Student: The target is a bacterial DNA base-flipping protein, with this sequence: MSDATFPQRVWQIVAAIPEGCVTTYGEVAQLAGSPRAARQVGGVLKRLPEGSQLPWHRVVNRYGAISLTGPGLQRQRQALLAEGVMVSGDGVVDLARYRWRP

The starting minibinder has this sequence: SEESFERKMREATEHFARNPYMSLDEFREYLRKRFPDLTPEERQELIDGFHRFQMLRELYERRAAAQ

In silico complex, binder last:
């Protein structure tokens, strides 16, 4: 039985982010055992199929900002607002308040 | 196949993301119904993923309770 692959570990970590919390690409990478792989985390999440129910919307960059732009930013922002996470019009979350710390 | 199992792993992970308080017994029943042809090795890999999910949620809950 082999260990989980990096994408599988990313999925499992992202699945564990509670509603009302966020984390960063870097924190997911660290929890996945590859602390320098934040960009690769982004790639894994970008490649999720359309309609995926993984809560990828709960992952933001190191500044607490949504990395998407335009309609994508607004879709992610609305998903976070629906969960009670305050998000600025420019797509920024207060990490001190909402950061998931397992 | 490897691609089919990768899809099954992702789908099972999405399932326990939607059902964050699911017990191990409930997850085993889900696997039995949704993926009846898993090998023992494949089933154990999915259960290992479920255990990683549970561990992360338990650590969070302990930290939140300490606040």

Tutor: All structures and binding effects discussed here are computed predictions, not experimental measurements.

Student: What happens with R to Y at both positions 18 and 63 of the binder?

Tutor: Predicted binding is reduced. In the starting binder, R18 on helix 1 hydrogen-bonds to target Q53, and R63 on helix 3 lies against target R101. Rigid tyrosine rings may be poor replacements for these flexible side chains, but the mutant cannot be placed reliably, so its contacts offer no explanation. The starting design remains the parent sequence, on which the next mutant is built.

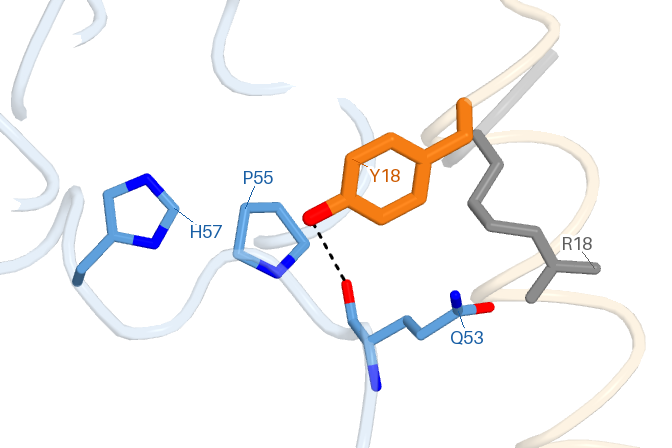
R to Y at binder position 18 near target Q53, P55 and H57, with the old side chain gray, the new one orange and target residues blue. These views use one predicted model apiece and draw its polar contacts as dashes; the discussion ignores those that don't recur across predictions.

Student: What about R to L at position 10?

Tutor: Computed binding goes up sharply. On helix 1, leucine touches the same target residues as arginine does: W11, L48 and P49. These form a hydrophobic patch, so the likely advantage is that leucine covers it without partly burying a charge. This mutant becomes the parent sequence.

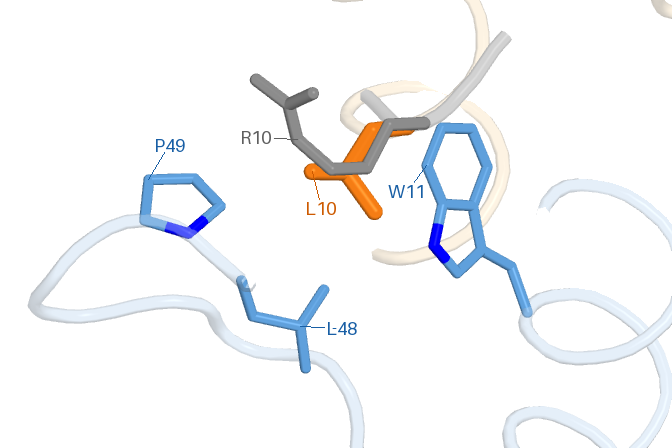
R to L at binder position 10, with target W11, L48 and P49.

Student: And A to L at position 17?

Tutor: This is predicted to impair binding severely. Binder A17 rests its methyl group against target A15, while the leucine mutant has no dependable bound arrangement. Helix 1 probably approaches the target too closely here to fit a bulky side chain. Alanine stays.

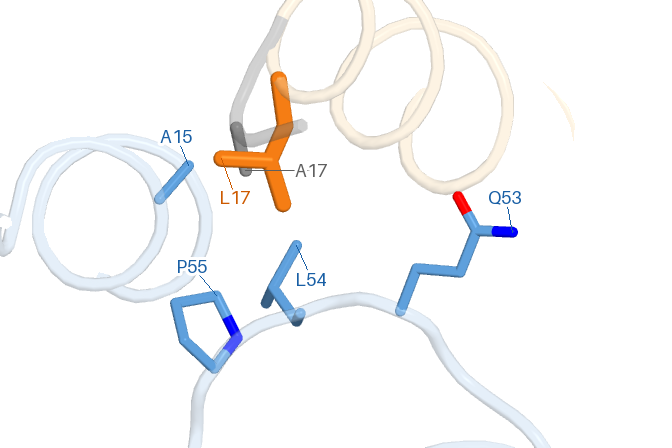
A to L at binder position 17, with target A15, Q53, L54 and P55.

Student: How does R to V at position 57 fare?

Tutor: Predicted binding is greatly reduced. From helix 3, binder R57 reaches target A16 and P18, whereas valine makes no consistent contact. Binder F16 also loses target A15, and binder L56 loses target W100. Valine seems too short to substitute for arginine, and its branching near the backbone is less favorable in a helix. The parent sequence keeps R57.

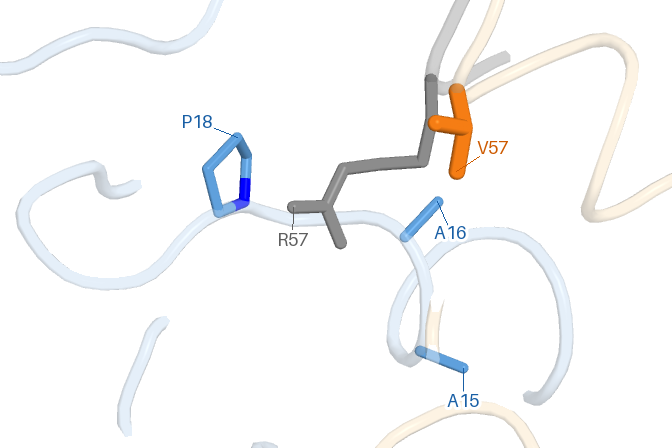
R to V at binder position 57, with target A15, A16 and P18.

Student: Suppose L to A at position 10 comes with E to L at position 14?

Tutor: Computed binding goes down steeply, and neither substitution is kept. In the parent sequence, L10 covers the hydrophobic patch, while E14 hydrogen-bonds to target S52 and the backbone of target Q53. Alanine offers less surface, and a leucine side chain cannot form those bonds. Either could matter, but the mutant's placement is too uncertain to say more.

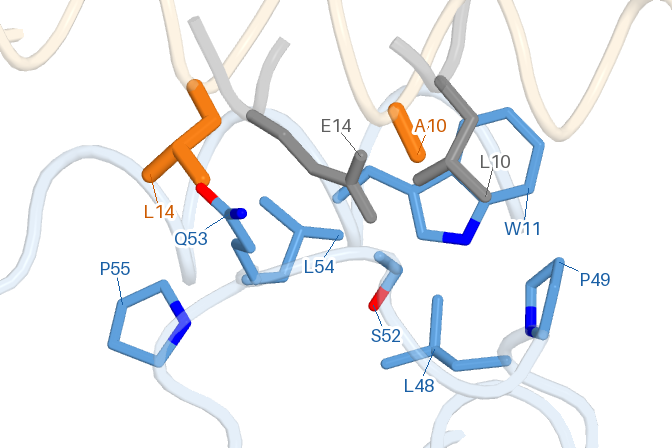
L to A at binder position 10 and E to L at position 14, with target W11, L48, P49 and S52 through P55.

Student: What follows from T to K at position 13 with R to L at position 52?

Tutor: The pair is predicted to impair binding greatly. In the parent sequence, T13 sits against target W11 and Q12, and R52 hydrogen-bonds to that same Q12. The mutant docks differently: its K13 bonds to the backbone of target I66 and touches target T69, while its L52 meets target Y25. A long, charged lysine may not fit the original site, though its effect is not isolated. Both are dropped.

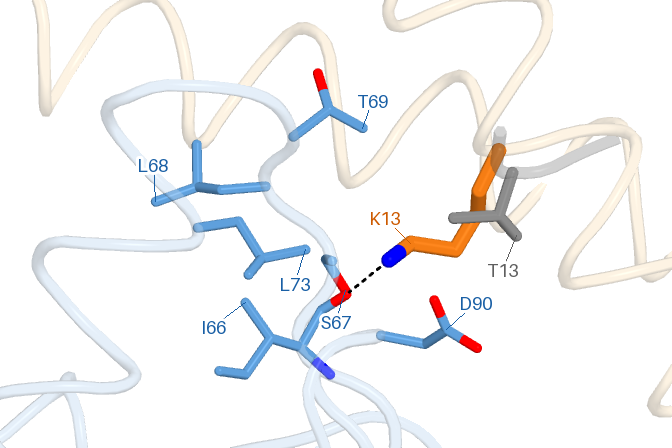
T to K at binder position 13, with the old binder laid onto the new pose near target I66, S67, L68 and T69.

Student: What about E to Y at position 6 plus T to I at position 13?

Tutor: Predicted binding is much reduced, so the parent sequence stands. Binder E6, on helix 1, leans on target W11, but tyrosine only grazes target T5, Q8 and W11. Isoleucine preserves threonine's contacts with target W11 and Q12, while binder R57 loses target P18. These modest shifts do not readily explain so large a loss.

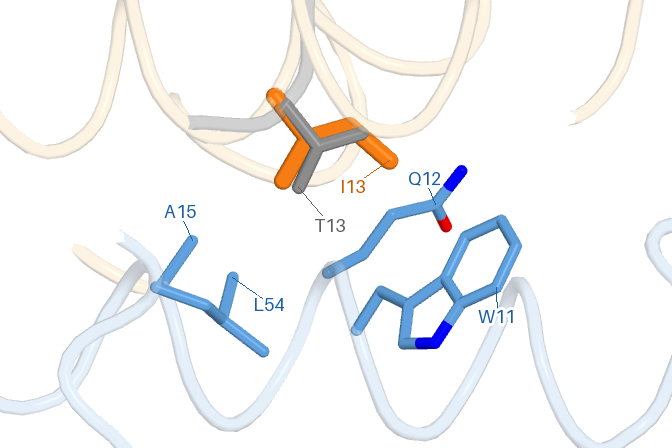
T to I at binder position 13, with target W11, Q12, A15 and L54.

Student: And E to V at position 6 with E to T at position 14?

Tutor: Computed binding goes down markedly, and no trustworthy complex emerges. Threonine is polar, but probably too short to reproduce the hydrogen bonds from binder E14 to the target loop at S52 and Q53. Both new residues also favor helices less than glutamate does, which could unsettle helix 1. Both glutamates stay.

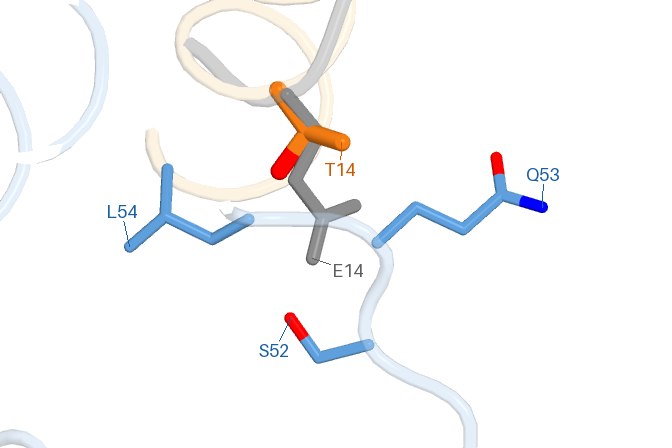
E to T at binder position 14, with target S52, Q53 and L54.

Student: How about E to T at position 6 and G to A at position 49?

Tutor: Predicted binding is essentially unchanged. Threonine maintains the contact with target W11, and alanine on helix 3 settles against target Q12, which glycine hardly reaches. Binder R63 also gains a hydrogen bond to the backbone of target P102. Position 6 apparently need not be glutamate, but the added contacts bring no net benefit, and the pair is not adopted.

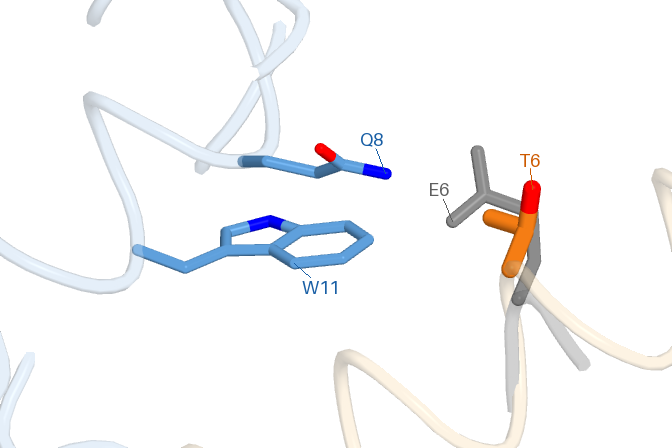
E to T at binder position 6, with target Q8 and W11.

Student: What does L to Y at position 10 do alongside E to N at position 45?

Tutor: This mutant is predicted to impair binding. Tyrosine retains target W11, L48 and P49, adds L54 and hydrogen-bonds to S52. Binder position 45, on helix 3, merely trades a glancing contact with target S2 for one with D3. Meanwhile, binder R57 and Y60 lose target P18 and P102, respectively. Fitting the larger ring may shift helix 3, though the asparagine could contribute. Neither is carried forward.

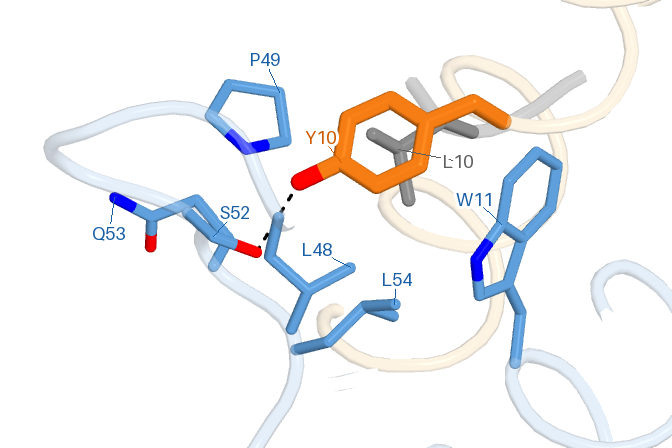
L to Y at binder position 10, with target W11, L48, P49, S52, Q53 and L54.

Student: What about R to F at position 52 with L to R at position 59?

Tutor: Predicted binding is improved. Phenylalanine gives up arginine's hydrogen bond to target Q12 but spreads across R9, Q12 and I13 on the target helix. Farther along binder helix 3, L59 scarcely reaches target P102, whereas arginine lies against it and hydrogen-bonds to its backbone. Broader nonpolar contact and a positive charge near the target's chain end are both plausible benefits, and they cannot be separated here. Both substitutions enter the parent sequence.

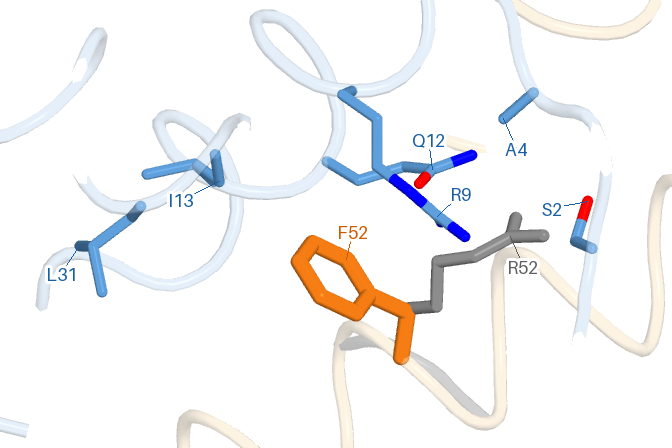
R to F at binder position 52, with target residues including R9, Q12, I13 and L31.

Student: And L to V at position 10 together with R to Y at position 59?

Tutor: Computed binding goes down a long way. The mutant has no reliable placement, so only the old contacts guide us. Valine may not reach as far as leucine into the patch around target W11, and tyrosine may forfeit arginine's bond to target P102. The parent sequence retains L10 and R59.

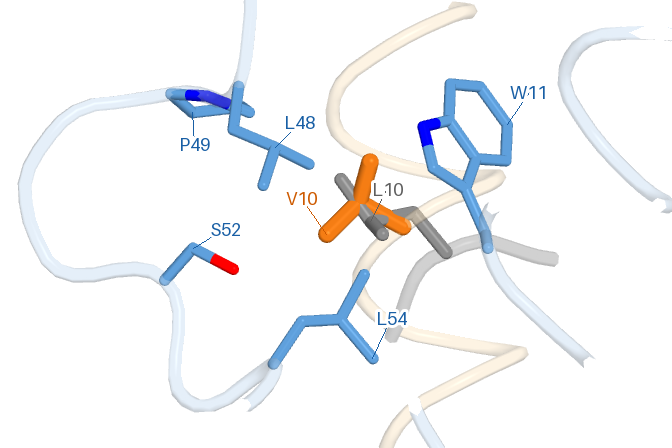
L to V at binder position 10, with target W11, L48, P49, S52 and L54.

Student: How does E to F at position 6 fare with R to M at position 57?

Tutor: Together they are predicted to impair binding strongly, and both are set aside. Phenylalanine keeps target W11 and adds P7, but methionine only brushes target A16, where arginine makes steady contact. Binder R63 also comes close to target R101, a potentially repulsive pairing. The earlier valine result makes the loss of binder R57 a reasonable suspect, without clearing the phenylalanine.

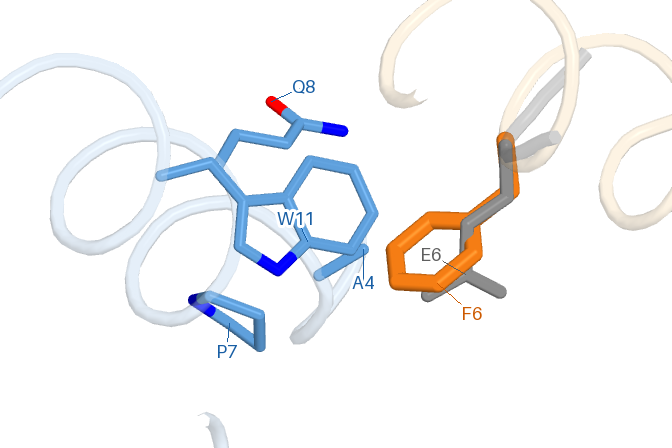
E to F at binder position 6, with target A4, P7, Q8 and W11.

Student: What happens with T to N at position 13 and F to L at position 16?

Tutor: Predicted binding is about the same. Asparagine holds on to target Q12 but not W11, and leucine lacks phenylalanine's contact with target A15. Elsewhere, binder L10, A17 and L56 pick up target L54, P55 and P102, respectively. The gains may offset the losses, and the parent sequence stays as it is.

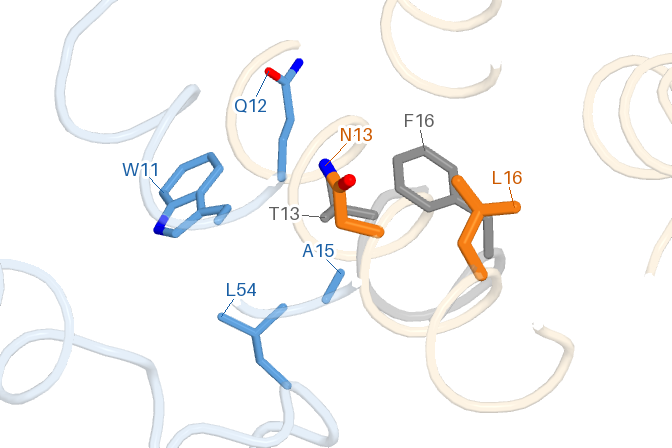
T to N at binder position 13 and F to L at position 16, with target W11, Q12, A15 and L54.

Student: What about L to H at position 10 plus F to L at position 52?

Tutor: Predicted binding is sharply reduced. Histidine keeps target W11 and P49 and hydrogen-bonds to S52, but loses L48. Leucine at binder position 52 retains target R9 while losing Q12 and I13. Binder R57 also loses target A16, among other shifts. Poorer nonpolar coverage at both substituted sites may outweigh the new hydrogen bond. Neither substitution is kept.

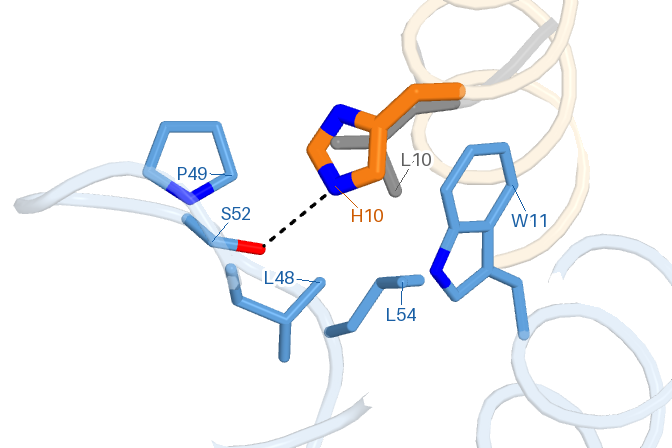
L to H at binder position 10, with target W11, L48, P49, S52 and L54.

Student: And F to M at position 16 with A to R at position 64?

Tutor: This pair is predicted to improve binding. Methionine gives up phenylalanine's contact with target A15, and position 64 on helix 3 has no lasting target contact before or after. The gains lie elsewhere: binder A17 meets target P55, binder L56 meets target P102, and binder R57 hydrogen-bonds to the backbone of target A16. The binder may seat itself better, but the P55 and P102 gains also appear in the neutral mutant carrying L16, so the contacts leave the cause unclear. This becomes the parent sequence.

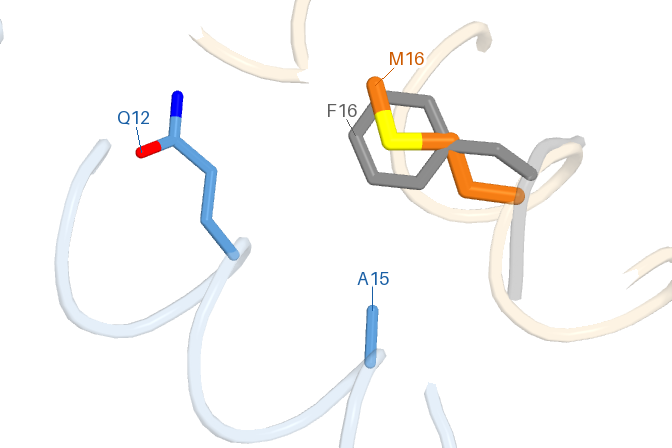
F to M at binder position 16, with target Q12 and A15.

Student: What does M to L at position 9 do?

Tutor: It leaves predicted binding practically unchanged. Either side chain extends from helix 1 to target Q8 and W11, suggesting that these similarly sized nonpolar residues do the same job. M9 is retained.

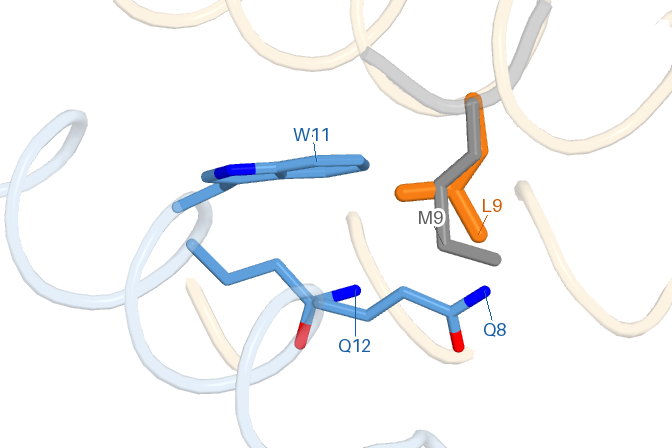
M to L at binder position 9, with target Q8, W11 and Q12.

Student: Which design is best overall?

Tutor: The one combining R to L at position 10, F to M at position 16, R to F at position 52, L to R at position 59 and A to R at position 64. Its predicted binding is greatly improved over the start, and its interface is modelled with confidence. Its sequence is: SEESFERKMLEATEHMARNPYMSLDEFREYLRKRFPDLTPEERQELIDGFHFFQMLRERYERRRAAQ

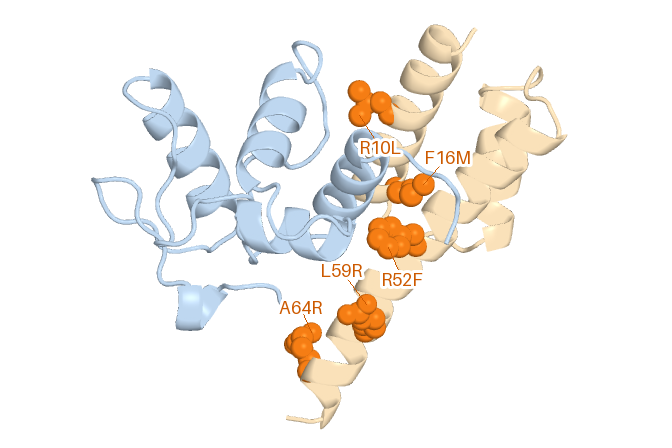
The whole final complex, with the target pale blue, the binder pale orange and side chains that differ from the start as orange spheres.

Student: So what does this target want from a binder?

Tutor: On binder helix 1, the predictions most clearly favor leucine at position 10, against target W11, L48 and P49. They also favor a small alanine at position 17 beside target A15, and accept methionine or leucine at position 9. Binder E14 and R18 supply hydrogen bonds to the target loop around S52 and Q53, although neither is varied alone.

On binder helix 3, they favor a long arginine at position 57, reaching target A16 and P18, and the combination of an aromatic F52 with a hydrogen-bonding R59. Binder F53, L56 and Y60 provide further hydrophobic contact around target A16 and W100, but are never varied. Binder M16 and R64 are favored as a pair, apparently indirectly.

The predictions argue against arginine at position 10, bulk at position 17 and a short, branched residue at position 57. Paired substitutions also cast doubt on smaller or more polar residues at position 10, aromatic rings at position 6, lysine or isoleucine at position 13, and leucine at position 52. An added hydrogen bond does not ensure better predicted binding, particularly when nonpolar contacts are lost along the way.